User: The target is a SipL SPOCS domain-containing protein from Pseudobacteroides: MNSEIVLTSILLGSQDNIKSRKVLKGSFVLEEGQMDIYEIRKINAAICDVNDYEDEGTYYASGKVKVTMDYLVEKDCDNVESITYYLPFFLNREDKLEELQLERLSINVLFPRSLEIEAYVISCSCK

The starting binder is an antibody Fv, with VH and VL chains: VH: QVQLQESGPGLVKPSETLSLTCSISGVSISTQVLSWIRQSPGKGLEWIGYIYSSGSTYYNPSLKSRLTISVDTSKNQFSLKITSVTAADTAVYYCASGDKYLPSYFEYWGQGTPVTVSS VL: EIVLTQSPATLSVSPGGRASLSCRASQSIDDYFSWYQQKPGQAPRLVIYGTDVPGTDISPRFSGSRSGTDFNLTISRMQSGDFAVYFCQQGVGGTATFGQGTKLEIK

Modelled complex:
């Protein structure tokens, strides 16, 4: 049984500002001591740990998408647990002045205790 | 600076128990997934299992019946025991760790300790 | 059980050249895939994680890629310190398996 939650961020301006896009996909399993997910209540996501690289005139960025989820452990209960996972990335940039943004995030909870997380990270020109 | 160091006997008799300890410094053990990996001349690298600081363990199914991995958070140490060893358990044993909030890969490694099972 | 098959077993490359190493997974593992370098007498060292993300202090000369279940490590402008054995590793579902290794040697 699957539940999918999608978050989308739309940049003001246009798609023409997007210079590169990386789709990140990862699978996670809760550790044995964590309570099962009944229902996700809140999702926070951000790009973090960004580092810039240059090799022979080509620019790159590395970083992580940090995804924090608060979830209920049972139907009709007040008990909320929080988990955090990271999706590492490495992408090309045309210019080191480009901005990294999280375009889309999708979380799919798979019975009994696994998650699929898909994130779209873009590098864009800030005008 | 994160450092891992294996310690334990380098020679174990067949049918006895292999017992190793890994000491960790430079990082909080509570943020890490703590792993044992071995490397033998014929088989290459083989994951043995891992443990969280909570005590939760995951074992390689092929070895699970003979394994115990334990953690002592007060000493920043974790340990490996393999019972009923045979010559097939002769290997270099590594401890390794990585951030528990990242996918399973091994960022920090100890130097490795050779263990020979000899009759 | 997920099996990783590396090819070739041995690859000979001249210094300054370009190496391409392959690893094939027996089933889908998404991007939970890493490459390690091991020199004689040393522990493995993380080179690439997440299919294409360089590890700490790893040169951009190392790049990773994936097509389906086929993964590649490319090393450009080979230097003396790059000649070693390389292992691939998958980490799906809280488990880990390693490939059998590719030895990268001077031509």
């Amino acid at each position: 049984m699957n539940s999918e939650i999608v978050l989308t961020s739309i940049l003001l301006g246009s798609q023409d500002n997007i210079k590169s896009r990386k789709v990140l996909k990862g699978s996670f399993v809760l550790e044995e001591g964590q309570m099962d997910i009944y229902e996700i209540r809140k999702i926070n996501a951000a790009i973090c740990d960004v580092n810039d690289y240059e090799d022979e005139g080509t620019y790159y960025a590395s970083g992580k998408v940090k995804v924090t989820m608060d979830y209920l452990v049972e139907k009709d209960c007040d008990n909320v647990e929080s988990i955090t996972y990271y999706l590492p990335f490495f992408l090309n940039r045309e210019d080191k002045l480009e901005e990294l943004q999280l375009e889309r995030l999708s979380i799919n909870v798979l019975f009994p205790r696994s998650l699929e997380i898909e994130a779209y990270v873009i590098s864009c020109s800030c005008k | 600076q994160v450092q891992l160091q294996e310690s334990g006997p380098g020679l174990v008799k067949p049918s006895e128990t292999l017992s190793l300890t890994c000491s960790i410094s430079g990082v909080s053990i509570s943020t890490q997934v703590l792993s044992w990996i071995r490397q033998s001349p014929g088989k290459g690298l083989e994951w043995i299992g891992y443990i969280y600081s909570s005590g939760s363990t995951y074992y390689n199914p092929s070895l699970k019946s003979r394994l115990t991995i334990s953690v002592d958070t007060s000493k920043n140490q974790f340990s490996l025991k393999i019972t009923s060893v045979t010559a097939a358990d002769t290997a270099v044993y590594y401890c390794a760790s990585g951030d528990k909030y990242l996918p399973s890969y091994f960022e920090y490694w100890g130097q490795g300790t050779p263990v020979t099972v000899s009759s | 059980e997920i099996v990783l098959t590396q090819s070739p077993a041995t690859l000979s490359v001249s210094p300054g050249g370009r190496a391409s190493l392959s690893c094939r997974a027996s089933q889908s593992i998404d991007d939970y895939f890493s490459w390690y370098q091991q020199k004689p007498g040393q522990a493995p060292r993380l080179v690439i994680y997440g299919t294409d993300v360089p590890g700490t202090d790893i040169s951009p000369r190392f790049s990773g890629s994936r097509s389906g279940t086929d993964f590649n490590l490319t090393i450009s402008r080979m230097q003396s310190g790059d000649f070693a054995v390389y292992f691939c590793q998958q980490g799906v579902g809280g488990t880990a398996t390693f490939g059998q290794g590719t030895k990268l040697e001077i031509k």

Where does it sit?

Model: It lies across target strands and nearby loops. VH meets target E31, K64, Y86 and P88, while VL meets target K22, G26, S27, D55, E56 and P88 to F90. Numbering is sequential along each chain, not by an antibody scheme. All structures and binding effects here are computed predictions, so experiments might show something different.

User: VL V53, in CDR-L2, rests against target P88, F89 and F90. True or false: with VL V53S, the binder no longer binds as well as the starting design.

Model: True, predicted binding is far weaker, and no reliable bound structure emerges. Serine is small and polar, so it probably covers this hydrophobic patch poorly. The start remains the working design.

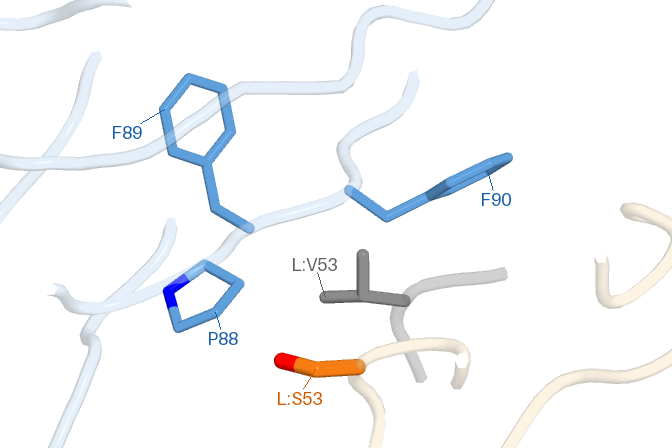
VL V53S is shown with the old side chain gray, the new one orange, and target P88, F89 and F90 blue. Dashes in these pictures mark polar contacts in a single prediction; a bond that most other predictions lack is treated as absent in the text.

User: VH L102 lies against target K64 and Y86, VL D31 grazes target V23 and K25, and VL D52 forms a salt bridge with target K22. Does combining VH L102N, VL D31G and VL D52N reduce affinity?

Model: Yes, predicted affinity drops sharply, so all three are discarded. The binder has no dependable placement. Losing nonpolar packing and a charge pair could explain that, but no single edit can be blamed.

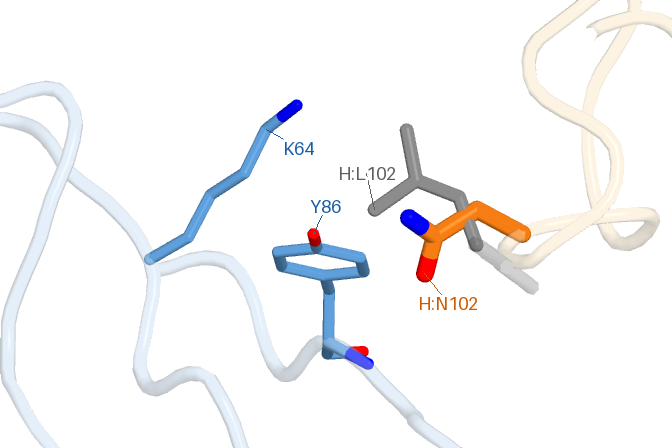
VH L102N is shown with target K64 and Y86.

User: VL V92, in CDR-L3, has no stable contact with the target. What happens to affinity with VL V92Y?

Model: Predicted affinity rises, and VL V92Y joins the working design. The tyrosine makes no consistent contact either, so the contacts do not explain the gain.

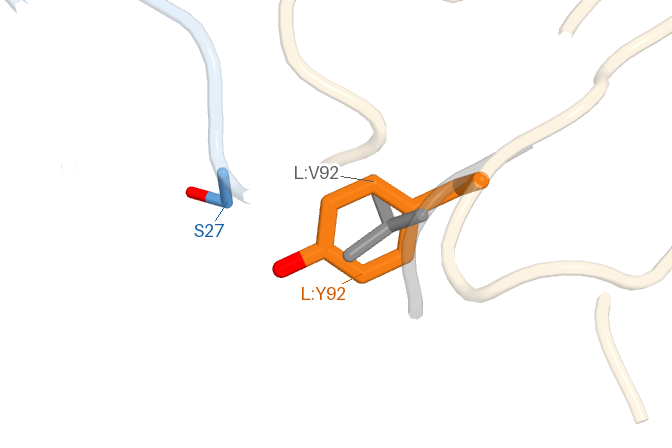
VL V92Y is shown with target S27.

User: In this working design, VH L102 in CDR-H3 touches target K64, Y86 and P88. Is VH L102M likely to hurt the interaction?

Model: No, predicted binding stays about the same. Methionine keeps target K64 and Y86 but not P88, and VL P60 loses a contact with target Y53. One hydrophobic side chain seems to stand in for another of similar size. The working design keeps leucine.

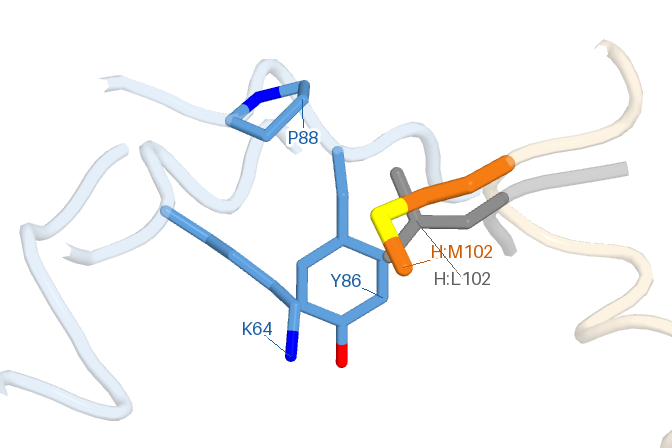
VH L102M is shown with target K64, Y86 and P88.

User: In CDR-H2, VH S54 brushes target E31 and VH S56 brushes target G33, while VL D52 pairs with target K22. Suppose VH S54N, VH S56F and VL D52G go in together. What happens to binding?

Model: It is predicted to weaken greatly, with no convincing complex, and none is kept. Removing the salt bridge or crowding the target loop with phenylalanine might be responsible, but this round cannot separate them.

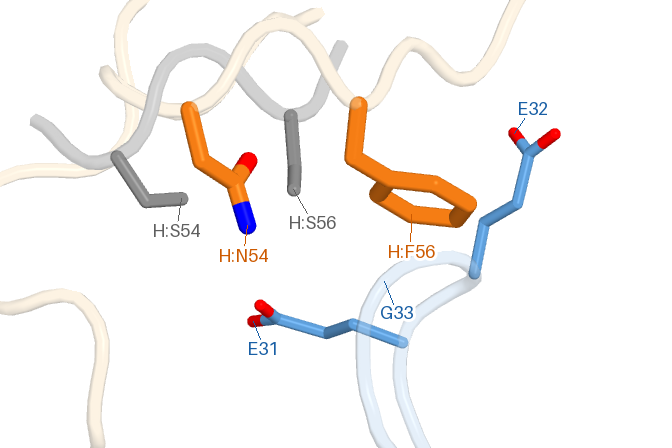
VH S56F and VH S54N are shown with target E31, E32 and G33.

User: The framework residue VL Y49 sits against target P88. Does VL Y49H make the binder bind better?

Model: No, modelled binding is much worse, and the bound arrangement is uncertain. Aromatic rings pack well against proline, and the smaller, more polar histidine probably does so less effectively. Tyrosine stays.

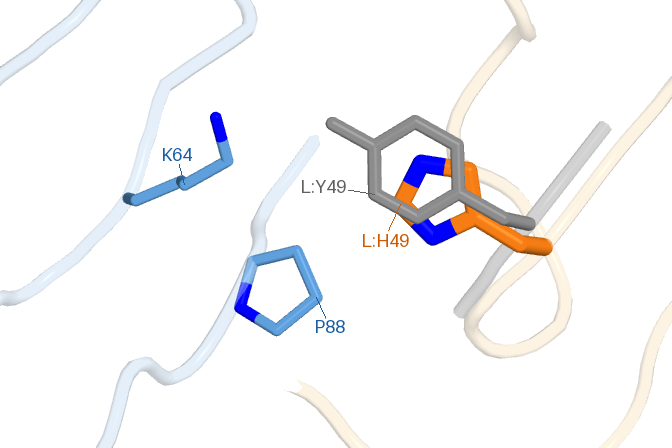
VL Y49H is shown with target K64 and P88.

User: VH Y101 contacts target T84 and Y86, with a backbone-to-backbone hydrogen bond to the latter. VL V53 covers target P88 to F90, and VL Y92 has no consistent partner. True or false: VH Y101N, VL V53M and VL Y92S together weaken binding.

Model: True, the predicted loss is large, and the set is dropped. No trustworthy complex is available to show why. The edits alter two packing positions and remove the tyrosine that helps in round three, so any could contribute.

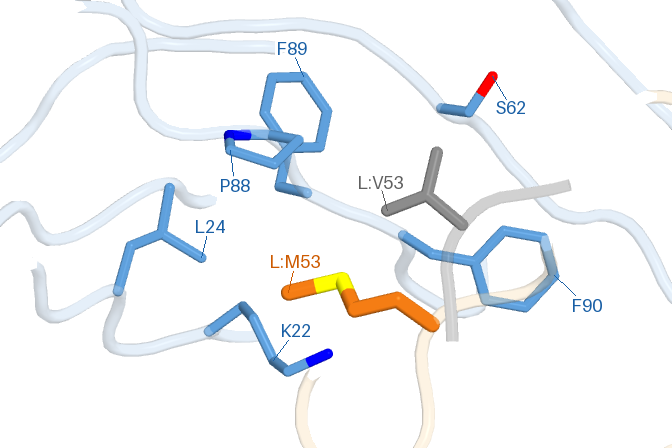
VL V53M is shown with target K22, L24, S62, P88, F89 and F90.

User: Does VL V53R alone, replacing the valine against target P88, F89 and F90, reduce affinity?

Model: Yes, computed affinity falls steeply, and the binder finds no clear placement. Long, charged arginine fares badly, as does small, polar serine, which suggests that this spot needs a compact hydrophobic group. Valine stays.

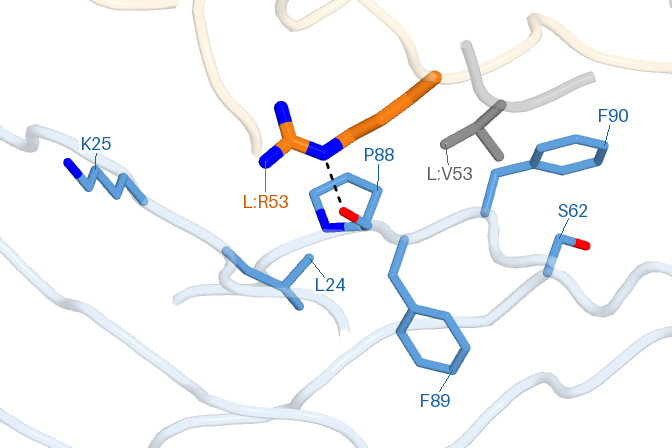
VL V53R is shown with target L24, K25, S62, P88, F89 and F90.

User: VH D99, in CDR-H3, only skims target Y86. What happens to affinity with VH D99Y?

Model: Predicted affinity falls a long way, so aspartate stays. The tyrosine both presses against target Y86 and hydrogen-bonds to it, so the contacts do not explain the loss. Aspartate may help shape the binder's loop.

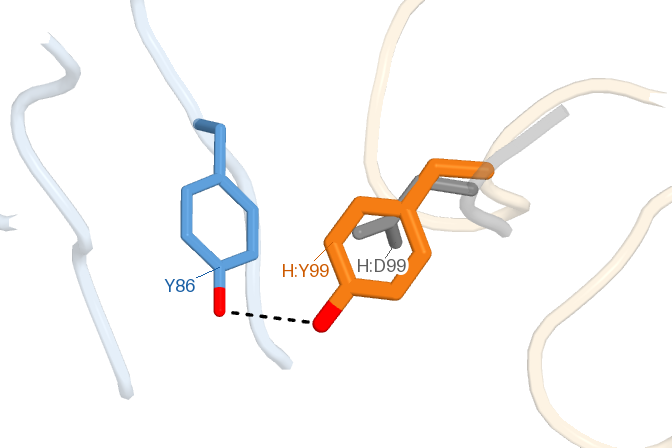
VH D99Y is shown with target Y86.

User: VL P54, in CDR-L2, nestles against target Y53 and F90. Is VL P54D likely to hurt the interaction?

Model: Yes, it is expected to hurt badly, and no credible bound structure results. A charged carboxylate probably suits these aromatic neighbours less than proline's rigid, nonpolar ring does. Proline stays.

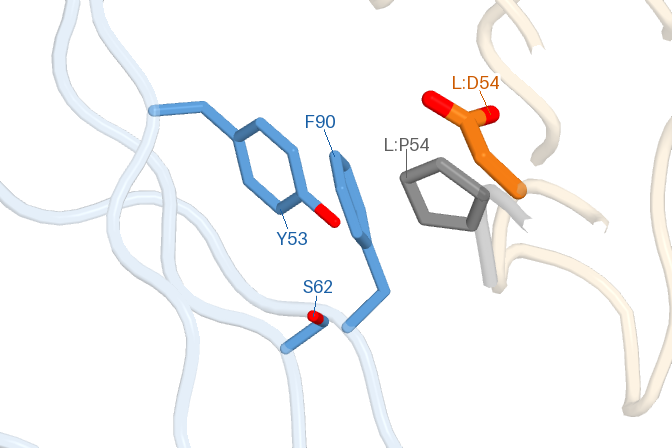
VL P54D is shown with target Y53, S62 and F90.

User: VH S56 grazes target G33, VH Y101 holds target T84 and Y86, and VL Y92 still lacks a stable contact. Suppose VH S56G, VH Y101V and VL Y92W are combined. How does binding respond?

Model: It is predicted to weaken severely, leaving the binder's position unresolved, and none is retained. Valine may be too short to replace the tyrosine's packing, though either other edit could matter.

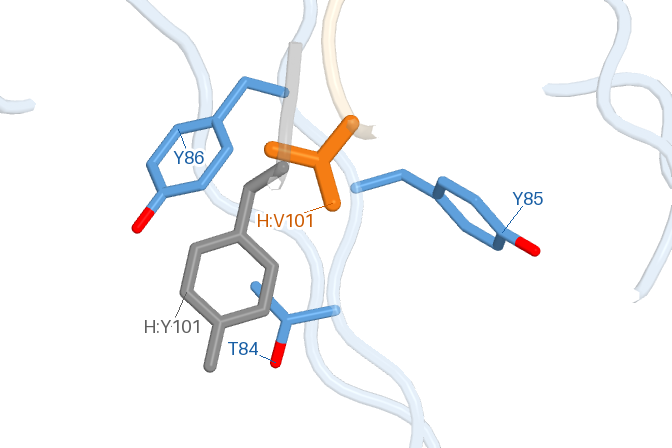
VH Y101V is shown with target T84, Y85 and Y86.

User: Does VH Y101M alone, replacing that CDR-H3 tyrosine against target T84 and Y86, improve binding?

Model: No, predicted binding is about the same. Methionine preserves both packing contacts and the backbone hydrogen bond to target Y86. A long nonpolar side chain apparently suffices without a ring. The working design keeps tyrosine.

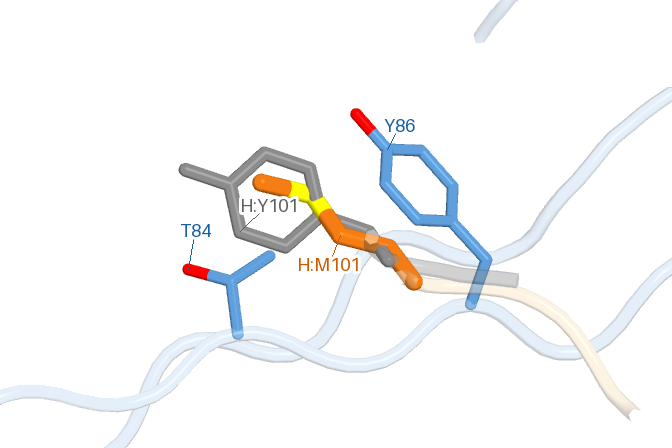
VH Y101M is shown with target T84 and Y86.

User: VH L102 meets target K64, Y86 and P88, VL D30 in CDR-L1 just reaches target S27, and VL G94 in CDR-L3 has no lasting contact. True or false: with VH L102M, VL D30L and VL G94Y, the binder no longer binds as well as the working design.

Model: False, it is predicted to bind far better, and all three carry forward. VH M102 keeps leucine's contacts, and VL L30 settles against target G26. VL Y94 lies against target F28 and V29 and hydrogen-bonds to the latter's backbone. Elsewhere, VH S54 gains a hydrogen bond to target E31, while VL P60 loses target Y53.

Since VH L102M alone changes little, the gain probably involves the added VL packing along this strand, although the two VL edits are not separated.

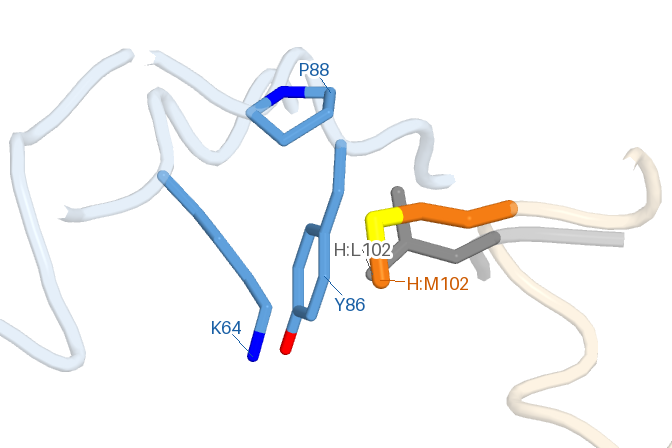
VH L102M is shown with target K64, Y86 and P88.

User: VH Y58 lightly touches target L30, E31 and E32, VL Y32 hydrogen-bonds to the backbone of target S27, and VL P54 rests against target Y53 and F90. Does combining VH Y58F, VL Y32W and VL P54I reduce affinity?

Model: Yes, predicted affinity is much lower, and the set is discarded. VH F58 has no stable contact, VL W32 covers target G26 to F28, and VL I54 keeps proline's partners. VL P60 gains target Y60, while VL L30 loses target G26. The lost hydrogen bond to target S27 or a looser CDR-L2 might outweigh the added packing, but the cause is not isolated.

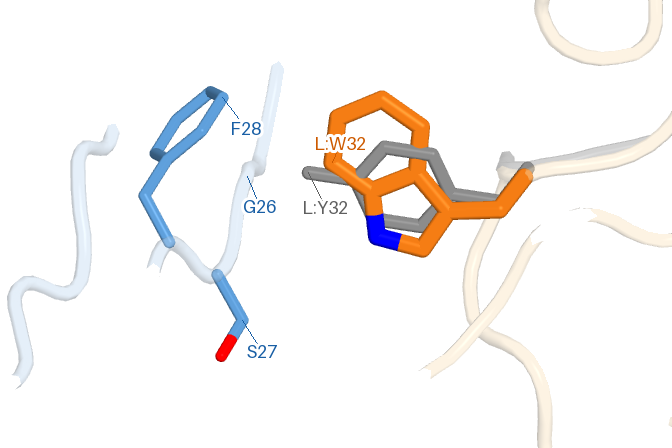
VL Y32W is shown with target G26, S27 and F28.

User: VH S56 now skims target E31, E32 and G33. What happens to affinity with VH S56L?

Model: Computed affinity falls, so serine stays. Leucine leans against target E31, VH Y52 gains a hydrogen bond to that residue, and VL L30 reaches target S27. However, the hydrogen bonds from VH S54 to target E31 and from VH Y101 to target Y86 disappear. The extra bulk may shift the binder's seating.

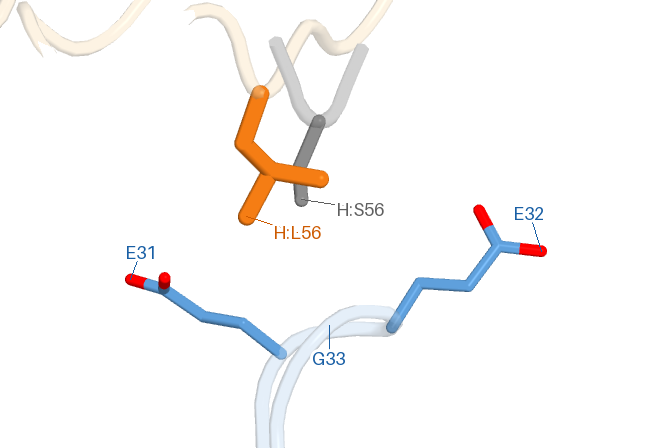
VH S56L is shown with target E31, E32 and G33.

User: VL L30 sits against target G26. Is VL L30G likely to hurt the interaction?

Model: Yes, the predicted harm is large, so leucine stays. Glycine makes no lasting contact. VH K100 gains a salt bridge to target E31, but VH Y101 loses target T84 and VL P54 loses target Y53. Leucine probably supplies useful cover over target G26, which has no side chain of its own.

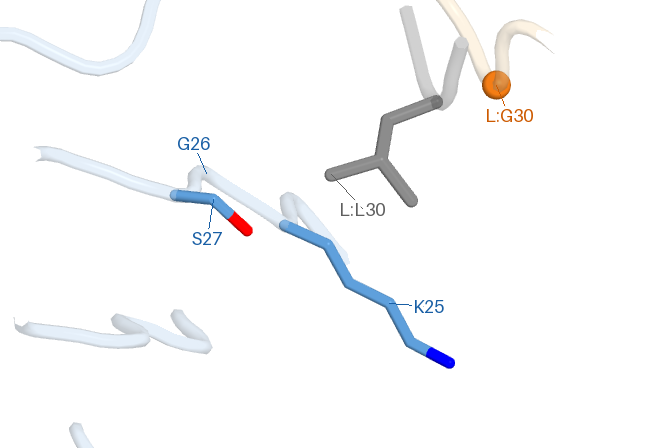
VL L30G is shown with target K25, G26 and S27.

User: VL Y32, in CDR-L1, hydrogen-bonds to the backbone of target S27. Suppose VL Y32D is introduced. What happens to binding?

Model: It is predicted to improve, and the edit joins the working design. Aspartate keeps the backbone bond, adds another hydrogen bond to target S27, and fits against target G26 and S27. VL L30 gains target K25, S27 and E116, although VL P54 loses target Y53 and VL Y94 loses its hydrogen bond to target V29. The shorter acceptor may let CDR-L1 sit closer to the strand.

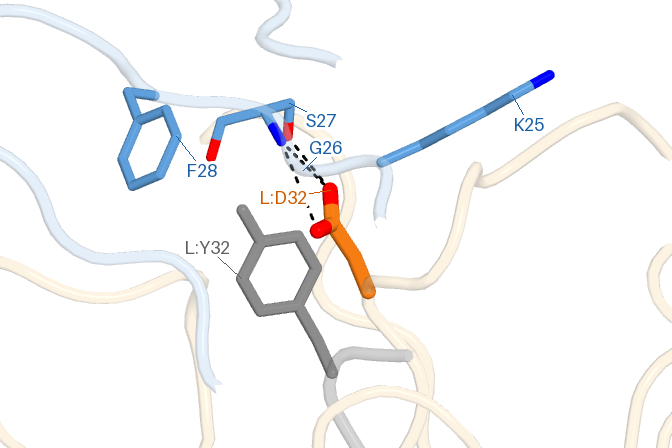
VL Y32D is shown with target K25, G26, S27 and F28.

User: Which design is best overall?

Model: The one carrying VH L102M with VL D30L, Y32D, V92Y and G94Y, which is predicted to bind far better than the start, with a confidently modelled interface. Its sequence is: VH: QVQLQESGPGLVKPSETLSLTCSISGVSISTQVLSWIRQSPGKGLEWIGYIYSSGSTYYNPSLKSRLTISVDTSKNQFSLKITSVTAADTAVYYCASGDKYMPSYFEYWGQGTPVTVSS VL: EIVLTQSPATLSVSPGGRASLSCRASQSILDDFSWYQQKPGQAPRLVIYGTDVPGTDISPRFSGSRSGTDFNLTISRMQSGDFAVYFCQQGYGYTATFGQGTKLEIK

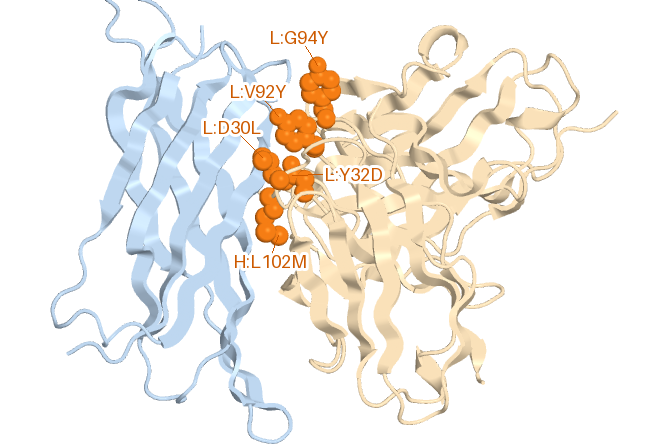
The whole final complex is shown with the target pale blue, the binder pale orange, and side chains that differ from the start as orange spheres.

User: What does this target want from a binder?

Model: Over target P88 to F90, the predictions favor an aromatic ring at VL Y49, a compact hydrophobe at VL V53 and proline at VL P54. Around target Y86, they favor sizeable packing groups, with tyrosine or methionine at VH 101 and leucine or methionine at VH 102.

Along target K25 to V29, they favor hydrophobic VL L30 and a short hydrogen-bond acceptor at VL D32, accompanied by aromatic VL Y94 and Y92. In the final complex, VL Y92 touches target S27 and hydrogen-bonds to target E116. Salt bridges link VL D52 to target K22, VL R77 to target D55 and E56, and VH K100 to target E31, though no round tests these alone.

The predictions argue against polar or charged replacements over the hydrophobic patch, glycine at VL 30, and added bulk at VH 56 or VH 99, even where that bulk makes new contacts.